# Minibinder variants against a bacterial PIN domain-containing protein

This site on a bacterial PIN domain-containing protein posed a problem of mixed chemistry. Its helices and loops placed hydrophobic side chains beside histidines, acidic residues and exposed backbone, so a binder had to cover greasy surface while accommodating polar neighbors. All structures and outcomes here came from computational prediction, and none was measured in an assay.

Target sequence: MNGLLLDTHTFLWSLIADEKLSEKAKVLISNPEIPVYVSSVTFWEISLKSALGKLTLSPHTPEDLPAIAEHTMGFLTLPLEVEEAARFYHLPILHKDPFDRMLIWQAISRRLTLVTKDCQFSAYTQYGLSMIW

Starting 78-residue minibinder: ISALRSEKRAGNRPFDERLEFARRLYDSIESYLSEEKREEYRRLYSAVEEARKISREEAYDRFYELIMFILRLFIKLV

The two are predicted to dock like this:
């Protein structure tokens, strides 16, 4: 295991609603010895949701979130690399949300454990997904 | 370049930098807040300073309480 990758909901909950995290997720995310990553895919999803009016950060903007995540929680940002993105077609389409599928792909590709409450992602464990809640 | 990334592997910035960042976040929204919210901020901030006298772990616990209070003031899920 090379660390944790937060799905988008887990990321937001860690910032503003930690009571929605499982006790196991809290313990792992709070452990300073475990690297915790937030994907550029998550920041893209949040930026889109902000543009659609489904999330507000006023007077701040989505551009501020990477710095906020790093400075407040010590999270590391995880870029989506070109080759990684181009190889995404290897992942079977078992789930409709493309943001979720890309996070799953990054978790598999980078050997990260995905922290997610969504039981539907368990369909991907046969393809190398490690997940925890 | 790689060495610089290794320095950030643990995701640890100095506590003073994190606290100053939190203060700047709060300052950016202070003018929109009620006096009750401003007083709550001062209480939470003071609790961080007191916790630093006790231990690093206690300081981080109080810091996370402070940070969550601040972030909830402007991050809204719809």
């Amino acid at each position: 295991m090379n660390g944790l990758l937060l799905d988008t909901h887990t990321f937001l909950w860690s910032l503003i609603a930690d009571e929605k995290l499982s006790e196991k997720a809290k313990v792992l995310i709070s452990n300073p010895e475990i690297p915790v990553y937030v994907s550029s895919v998550t920041f893209w999803e949040i930026s889109l949701k902000s543009a659609l009016g489904k999330l507000t950060l006023s007077p701040h903007t989505p551009e501020d979130l990477p710095a906020i995540a790093e400075h407040t929680m010590g999270f590391l940002t995880l870029p989506l690399e070109v080759e990684e993105a181009a190889r995404f077609y290897h992942l079977p389409i078992l789930h409709k949300d493309p943001f979720d599928r890309m996070l799953i792909w990054q978790a598999i590709s980078r050997r990260l454990t995905l922290v997610t409450k969504d039981c539907q992602f368990s369909a991907y464990t046969q393809y190398g997904l490690s997940m925890i809640w | 370049i790689s060495a610089l990334r290794s320095e950030k592997r643990a995701g640890n910035r100095p506590f003073d930098e994190r606290l100053e960042f939190a203060r700047r976040l709060y300052d950016s929204i202070e003018s929109y807040l009620s006096e009750e919210k401003r007083e709550e901020y001062r209480r939470l901030y003071s609790a961080v300073e007191e916790a630093r006298k006790i231990s690093r772990e206690e300081a981080y616990d109080r810091f996370y309480e402070l940070i969550m209070f601040i972030l909830r003031l402007f991050i809204k899920l719809v």

In the starting model, binder helix 1 lay against target P59, H60, A67, I68, H71 and T72. Helix 3 reached target L15, I16 and E19, and the binder's tail ran along target K54 to L57. This design served as the first lead.

## A10E and L77M

Our model estimated that A to E at position 10, with L to M at position 77, left binding about the same. Loop position 10 had no steady target contact in either form. In the tail, L77 had touched target I16 and L55, while M77 touched L12 and L55, apparently an even hydrophobic trade. Neither mutation was kept.

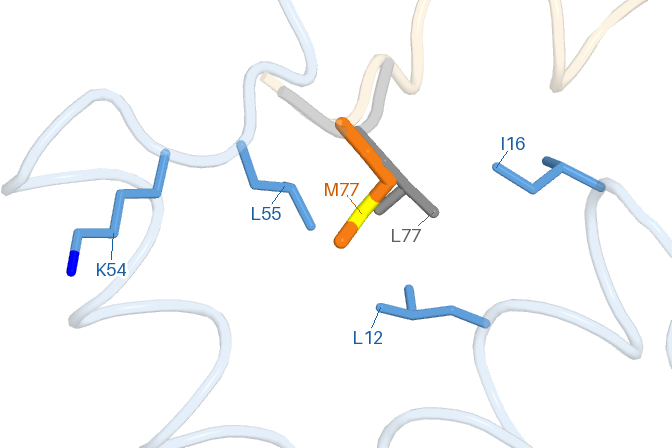
Binder L77M near target L12, I16, K54 and L55, with the old side chain gray, the new one orange and target residues blue. Here and below, any dashes link polar atoms that lie close in one sampled model; only those that persist from model to model count as bonds in the text.

## G11T, R18I and I75L

With G to T at position 11, R to I at position 18 and I to L at position 75, predicted binding was far worse than the current lead's. Binder I75 had rested on target I16 and L57, R18 had grazed H71, T72 and G74, and G11 had no steady partner. The mutant could not be placed reliably, so a poorer fit of leucine's different branching remained only one possibility.

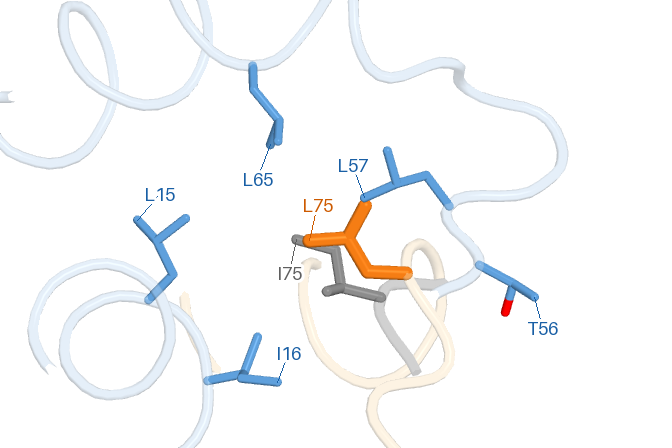
Binder I75L laid onto the earlier pose, near target L15, I16 and L57.

## I67H, R72K and F74W

Within helix 3, I to H at position 67, R to K at position 72 and F to W at position 74 decreased predicted affinity. Binder I67 had contacted target T72, and F74 had covered L57, H60 and I68. R72 had hydrogen-bonded to the target's I16 backbone and formed a salt bridge with E19. No dependable pose emerged. Lysine may have been unable to make both bonds, or tryptophan may have been too bulky.

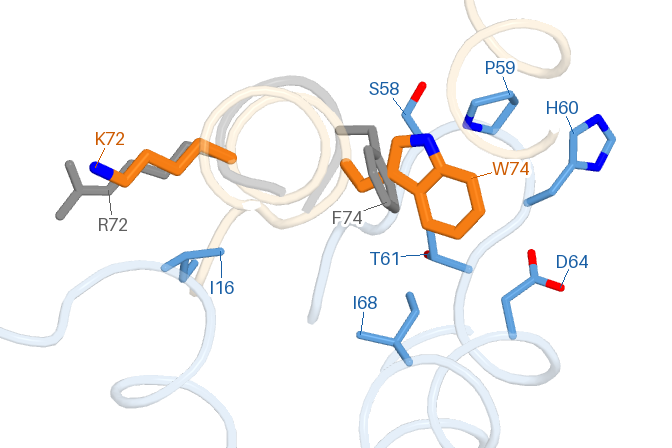
Binder F74W and R72K near target I16, S58, H60 and I68.

## F63N and K76S

F to N at position 63 and K to S at position 76 made a far looser binder in the prediction, with no trustworthy pose. F63, in helix 3, had only brushed target T72, and binder K76 had paired backbone to backbone with target T56. Serine could in principle keep that bond, so the contacts did not explain so large a loss.

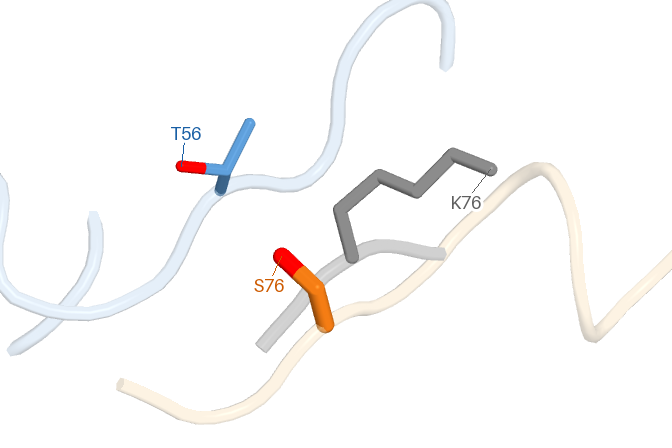
Binder K76S beside target T56.

## L25Q and I75D

Placed in the current lead, L to Q at position 25 and I to D at position 75 shifted modelled binding sharply for the worse. Binder L25 had lain against target H60 and I68, and I75 against I16 and L57. The mutant's placement was uncertain, but burying an amide and a charge against these largely nonpolar partners was probably costly.

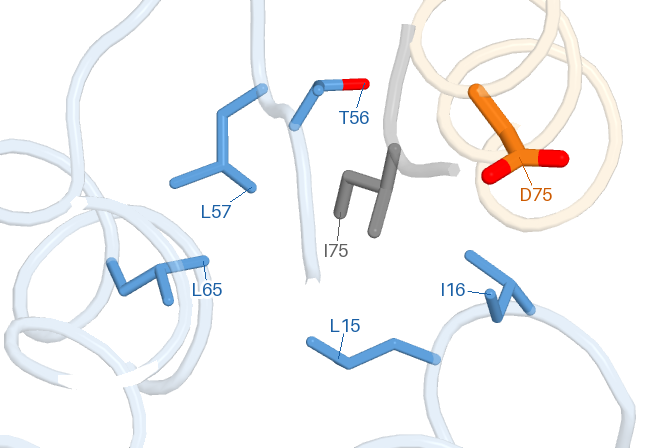
Binder I75D laid onto the earlier pose, near target I16, L57 and L65.

## R13I and F74I

Our model estimated that R to I at position 13, with F to I at position 74, greatly boosted binding. Loop residue 13 gave up its salt bridge to target E70 and packed against both E70 and H71. In helix 3, I74 kept target L57 and H60, lost I68 and gained a backbone hydrogen bond with S58. The smaller side chain may have let the backbones approach, although neither mutation was tested alone. This mutant became the current lead.

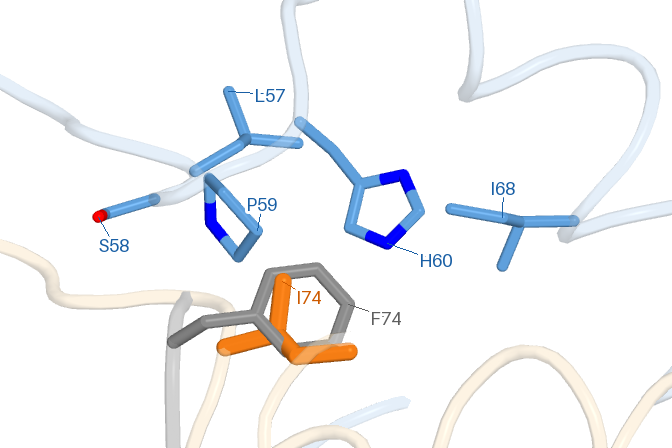
Binder F74I near target L57, S58, H60 and I68.

## G11Q, R18L and K76H

With G to Q at position 11, R to L at position 18 and K to H at position 76, the binder was expected to bind far worse. G11 had lacked a steady contact, R18 had skimmed target H71 to G74, and K76 had bonded to the target's T56 backbone. Two positive charges were removed, but without a reliable pose the cause stayed open.

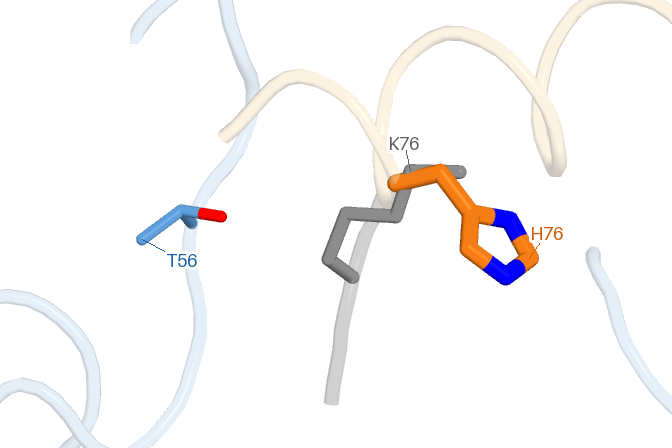
Binder K76H laid onto the earlier pose, beside target T56.

## I1M, F21Y and L25Y

Changing I to M at position 1, F to Y at position 21 and L to Y at position 25 lowered computed affinity. Binder F21 had spanned target A67, I68, H71 and T72, whereas Y21 kept only H71. Y25 left target H60, touched I68 and T72, and hydrogen-bonded to H71. M1 newly reached target R111.

The binder shifted, gaining contacts that included a salt bridge from its R56 to target E33. However, its S28, M68 and L71 lost their contacts with target H60, I16 and I68, respectively. The larger, more polar tyrosines may have displaced helix 1.

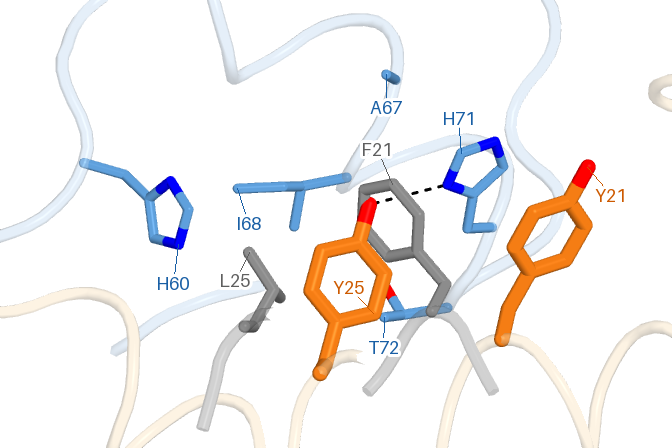
Binder L25Y and F21Y near target H60, A67, I68, H71 and T72.

## S6G, I67V and L77G

S to G at position 6, I to V at position 67 and L to G at position 77 made a tighter predicted binder than the current lead. Position 6 had no steady contact, and V67 kept target T72. G77 lost target I16 and L55 and only grazed K54, while binder V78 left K54, giving up a backbone bond, to settle on L12 and I16. Glycine's flexibility may have let the tail turn toward that hydrophobic patch. All three mutations were carried forward.

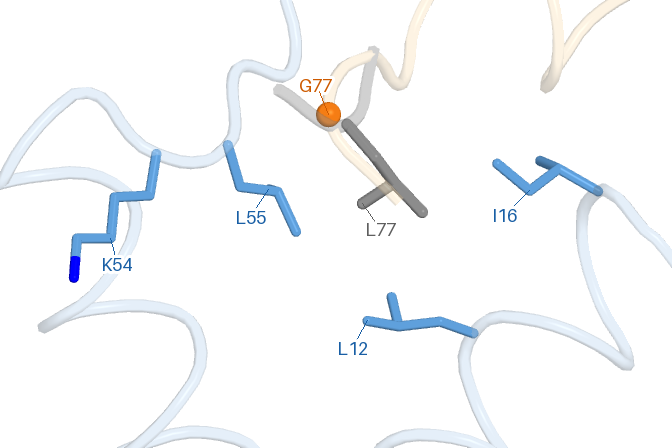
Binder L77G near target L12, I16, K54 and L55.

## S28F, Y64F and V78T

Introduced together, S to F at position 28, Y to F at position 64 and V to T at position 78 shifted predicted binding very unfavorably. F28 replaced a hydrogen bond to target H60 with packing on P59 and H60. F64 kept target M73, and T78 kept L12 but lost I16. The pose moved, and the binder's N terminus met target I29, S30 and M73. The lost bond and the more polar tail could both have contributed.

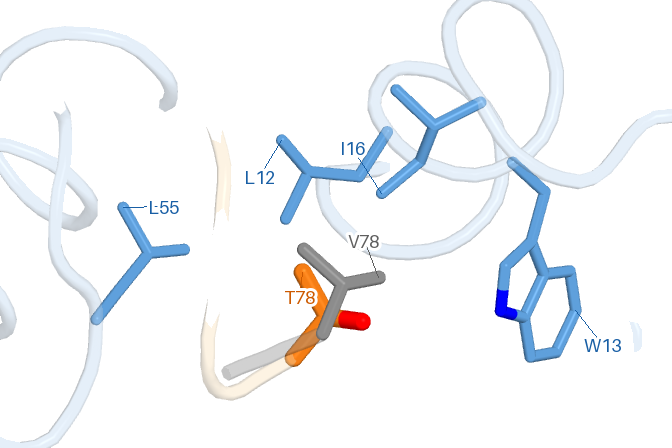
Binder V78T near target L12, W13, I16 and L55.

## L25K, R72M and V78F

Our model estimated that L to K at position 25, R to M at position 72 and V to F at position 78 greatly diminished binding. No pose was convincing. Lysine brought charge where leucine had met target H60 and I68, methionine could not form the salt bridge to E19, and phenylalanine added bulk where valine had touched L12 and I16. Any of these might have hurt.

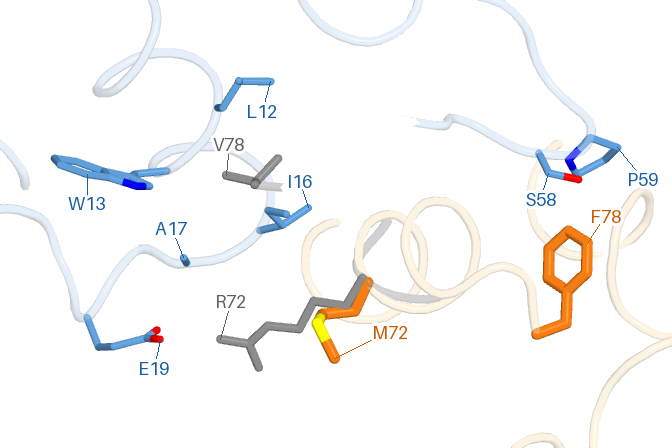
Binder V78F and R72M laid onto the earlier pose, near target L12, W13, I16 and E19.

## R9G and L73Q

With R to G at position 9 and L to Q at position 73, the binder was predicted to bind better. Loop position 9 had no steady contact, and position 73 in helix 3 only skimmed target S58, before and after. Elsewhere, binder Y32 gained target P59, and Y64 gained D18 and a hydrogen bond to the S14 backbone. The mutated residues' own contacts did not explain the gain, which may have been indirect. This mutant became the current lead.

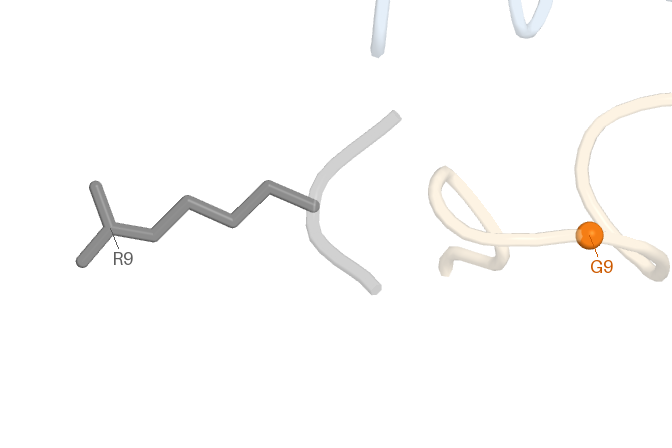
Binder R9G, with the old binder laid onto the new pose and no target residue close enough to draw.

## R18V and F63L

Within the binder, R to V at position 18 and F to L at position 63 steeply decreased modelled affinity. In the current lead, R18 in helix 1 hydrogen-bonded to the backbone of target H71 and T72, and F63 leaned on T72. The mutant had no reliable placement, but valine's side chain could not donate those bonds, and leucine may have covered T72 less well.

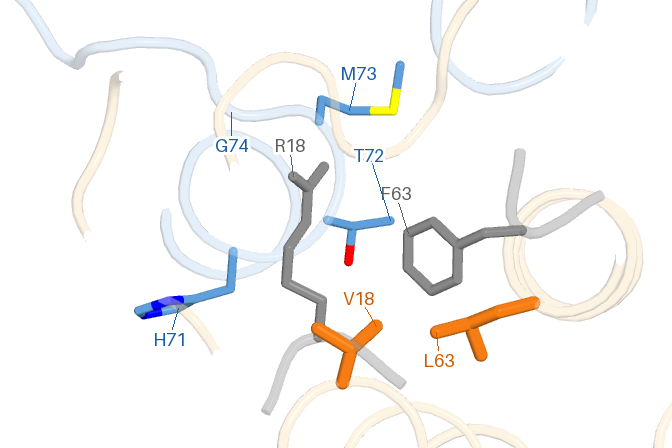
Binder R18V and F63L near target H71, T72, M73 and G74.

## L25S and I75L

L to S at position 25 and I to L at position 75 were computed to make a far looser binder, whose pose was unresolved. Serine was probably too small and polar to replace leucine against target H60 and I68. Leucine at binder position 75 again accompanied a large loss, hinting that target I16 and L57 favored isoleucine's shape, though that mutation was never isolated.

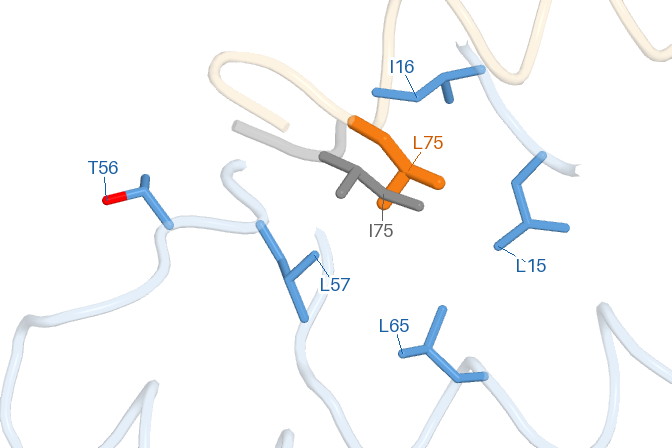
Binder I75L near target L15, I16, L57 and L65.

## F21L, M68D and K76M

Placed in the current lead, F to L at position 21, M to D at position 68 and K to M at position 76 severely weakened predicted binding. Binder F21 had covered the target helix around I68, M68 had touched target L15, I16 and D18, and K76 had paired with the T56 backbone. Aspartate may have lost packing and repelled D18, but no dependable pose supported this.

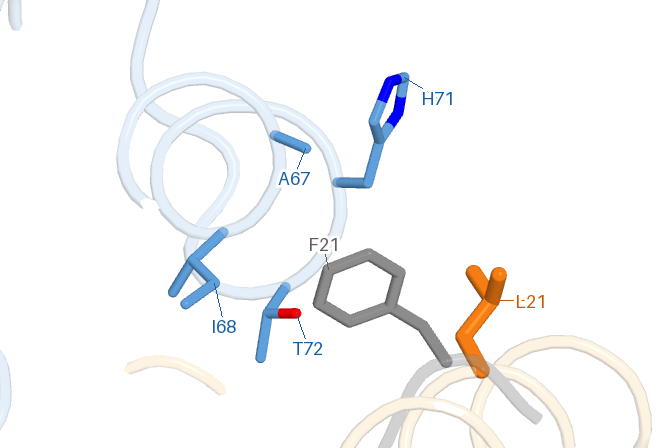
Binder F21L near target A67, I68, H71 and T72.

## R18H, R72I and G77I

Our model estimated that R to H at position 18, R to I at position 72 and G to I at position 77 greatly reduced binding, and it could not place the mutant securely. Histidine probably lacked arginine's reach to the backbone of target H71 and T72. I72 could replace neither the salt bridge to target E19 nor the hydrogen bond to I16, and I77 may have stiffened the tail near target K54.

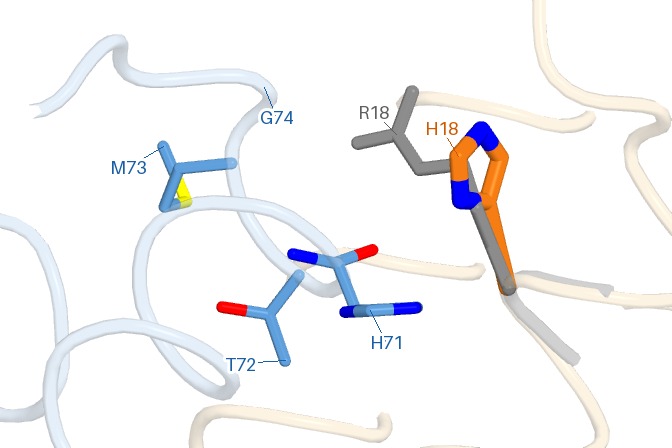
Binder R18H laid onto the earlier pose, near target H71, T72, M73 and G74.

## The resulting design

The best design was the lead produced by R to G at position 9 and L to Q at position 73. It also carried G6, I13, V67, I74 and G77, and was predicted to bind far better than the start, with a confidently modelled interface.

Final sequence: ISALRGEKGAGNIPFDERLEFARRLYDSIESYLSEEKREEYRRLYSAVEEARKISREEAYDRFYELVMFILRQIIKGV

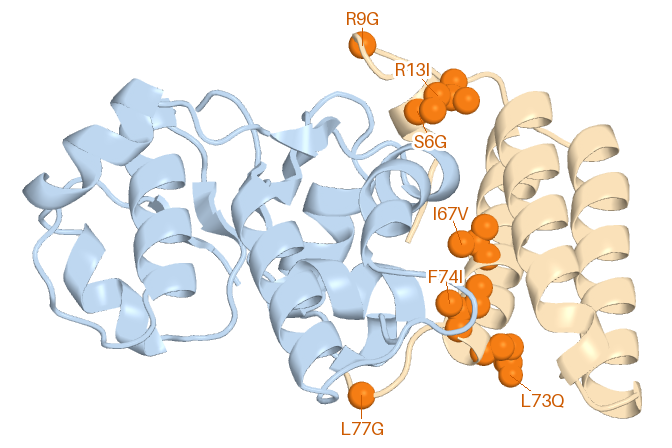
The whole final complex, with the target pale blue, the binder pale orange and side chains that differ from the start as orange spheres.

## What the predictions favored

The predictions favored a hydrophobic center: binder F21 and L25 against the target helix around I68, and M68, L71, I75 and V78 over target L12, L15, I16 and L57. Modest size seemed to suit its surroundings, with isoleucine at binder positions 13 and 74, valine at 67 and glycine at 77.

Around that center, they favored polar partners for the target's backbone and side chains. Binder R18 bonded to target H71 and T72, R72 to I16 and E19, S28 to H60, and Y64 to S14. The backbones of binder I74 and K76 paired with target S58 and T56.

They disfavored mutants that replaced binder R18, F21, F63, R72, I75 or K76, added polarity or charge at positions 25, 67, 68 or 78, or added aromatic bulk at 28, 74 or 78. Because every mutant combined mutations, each single-position preference remained an inference.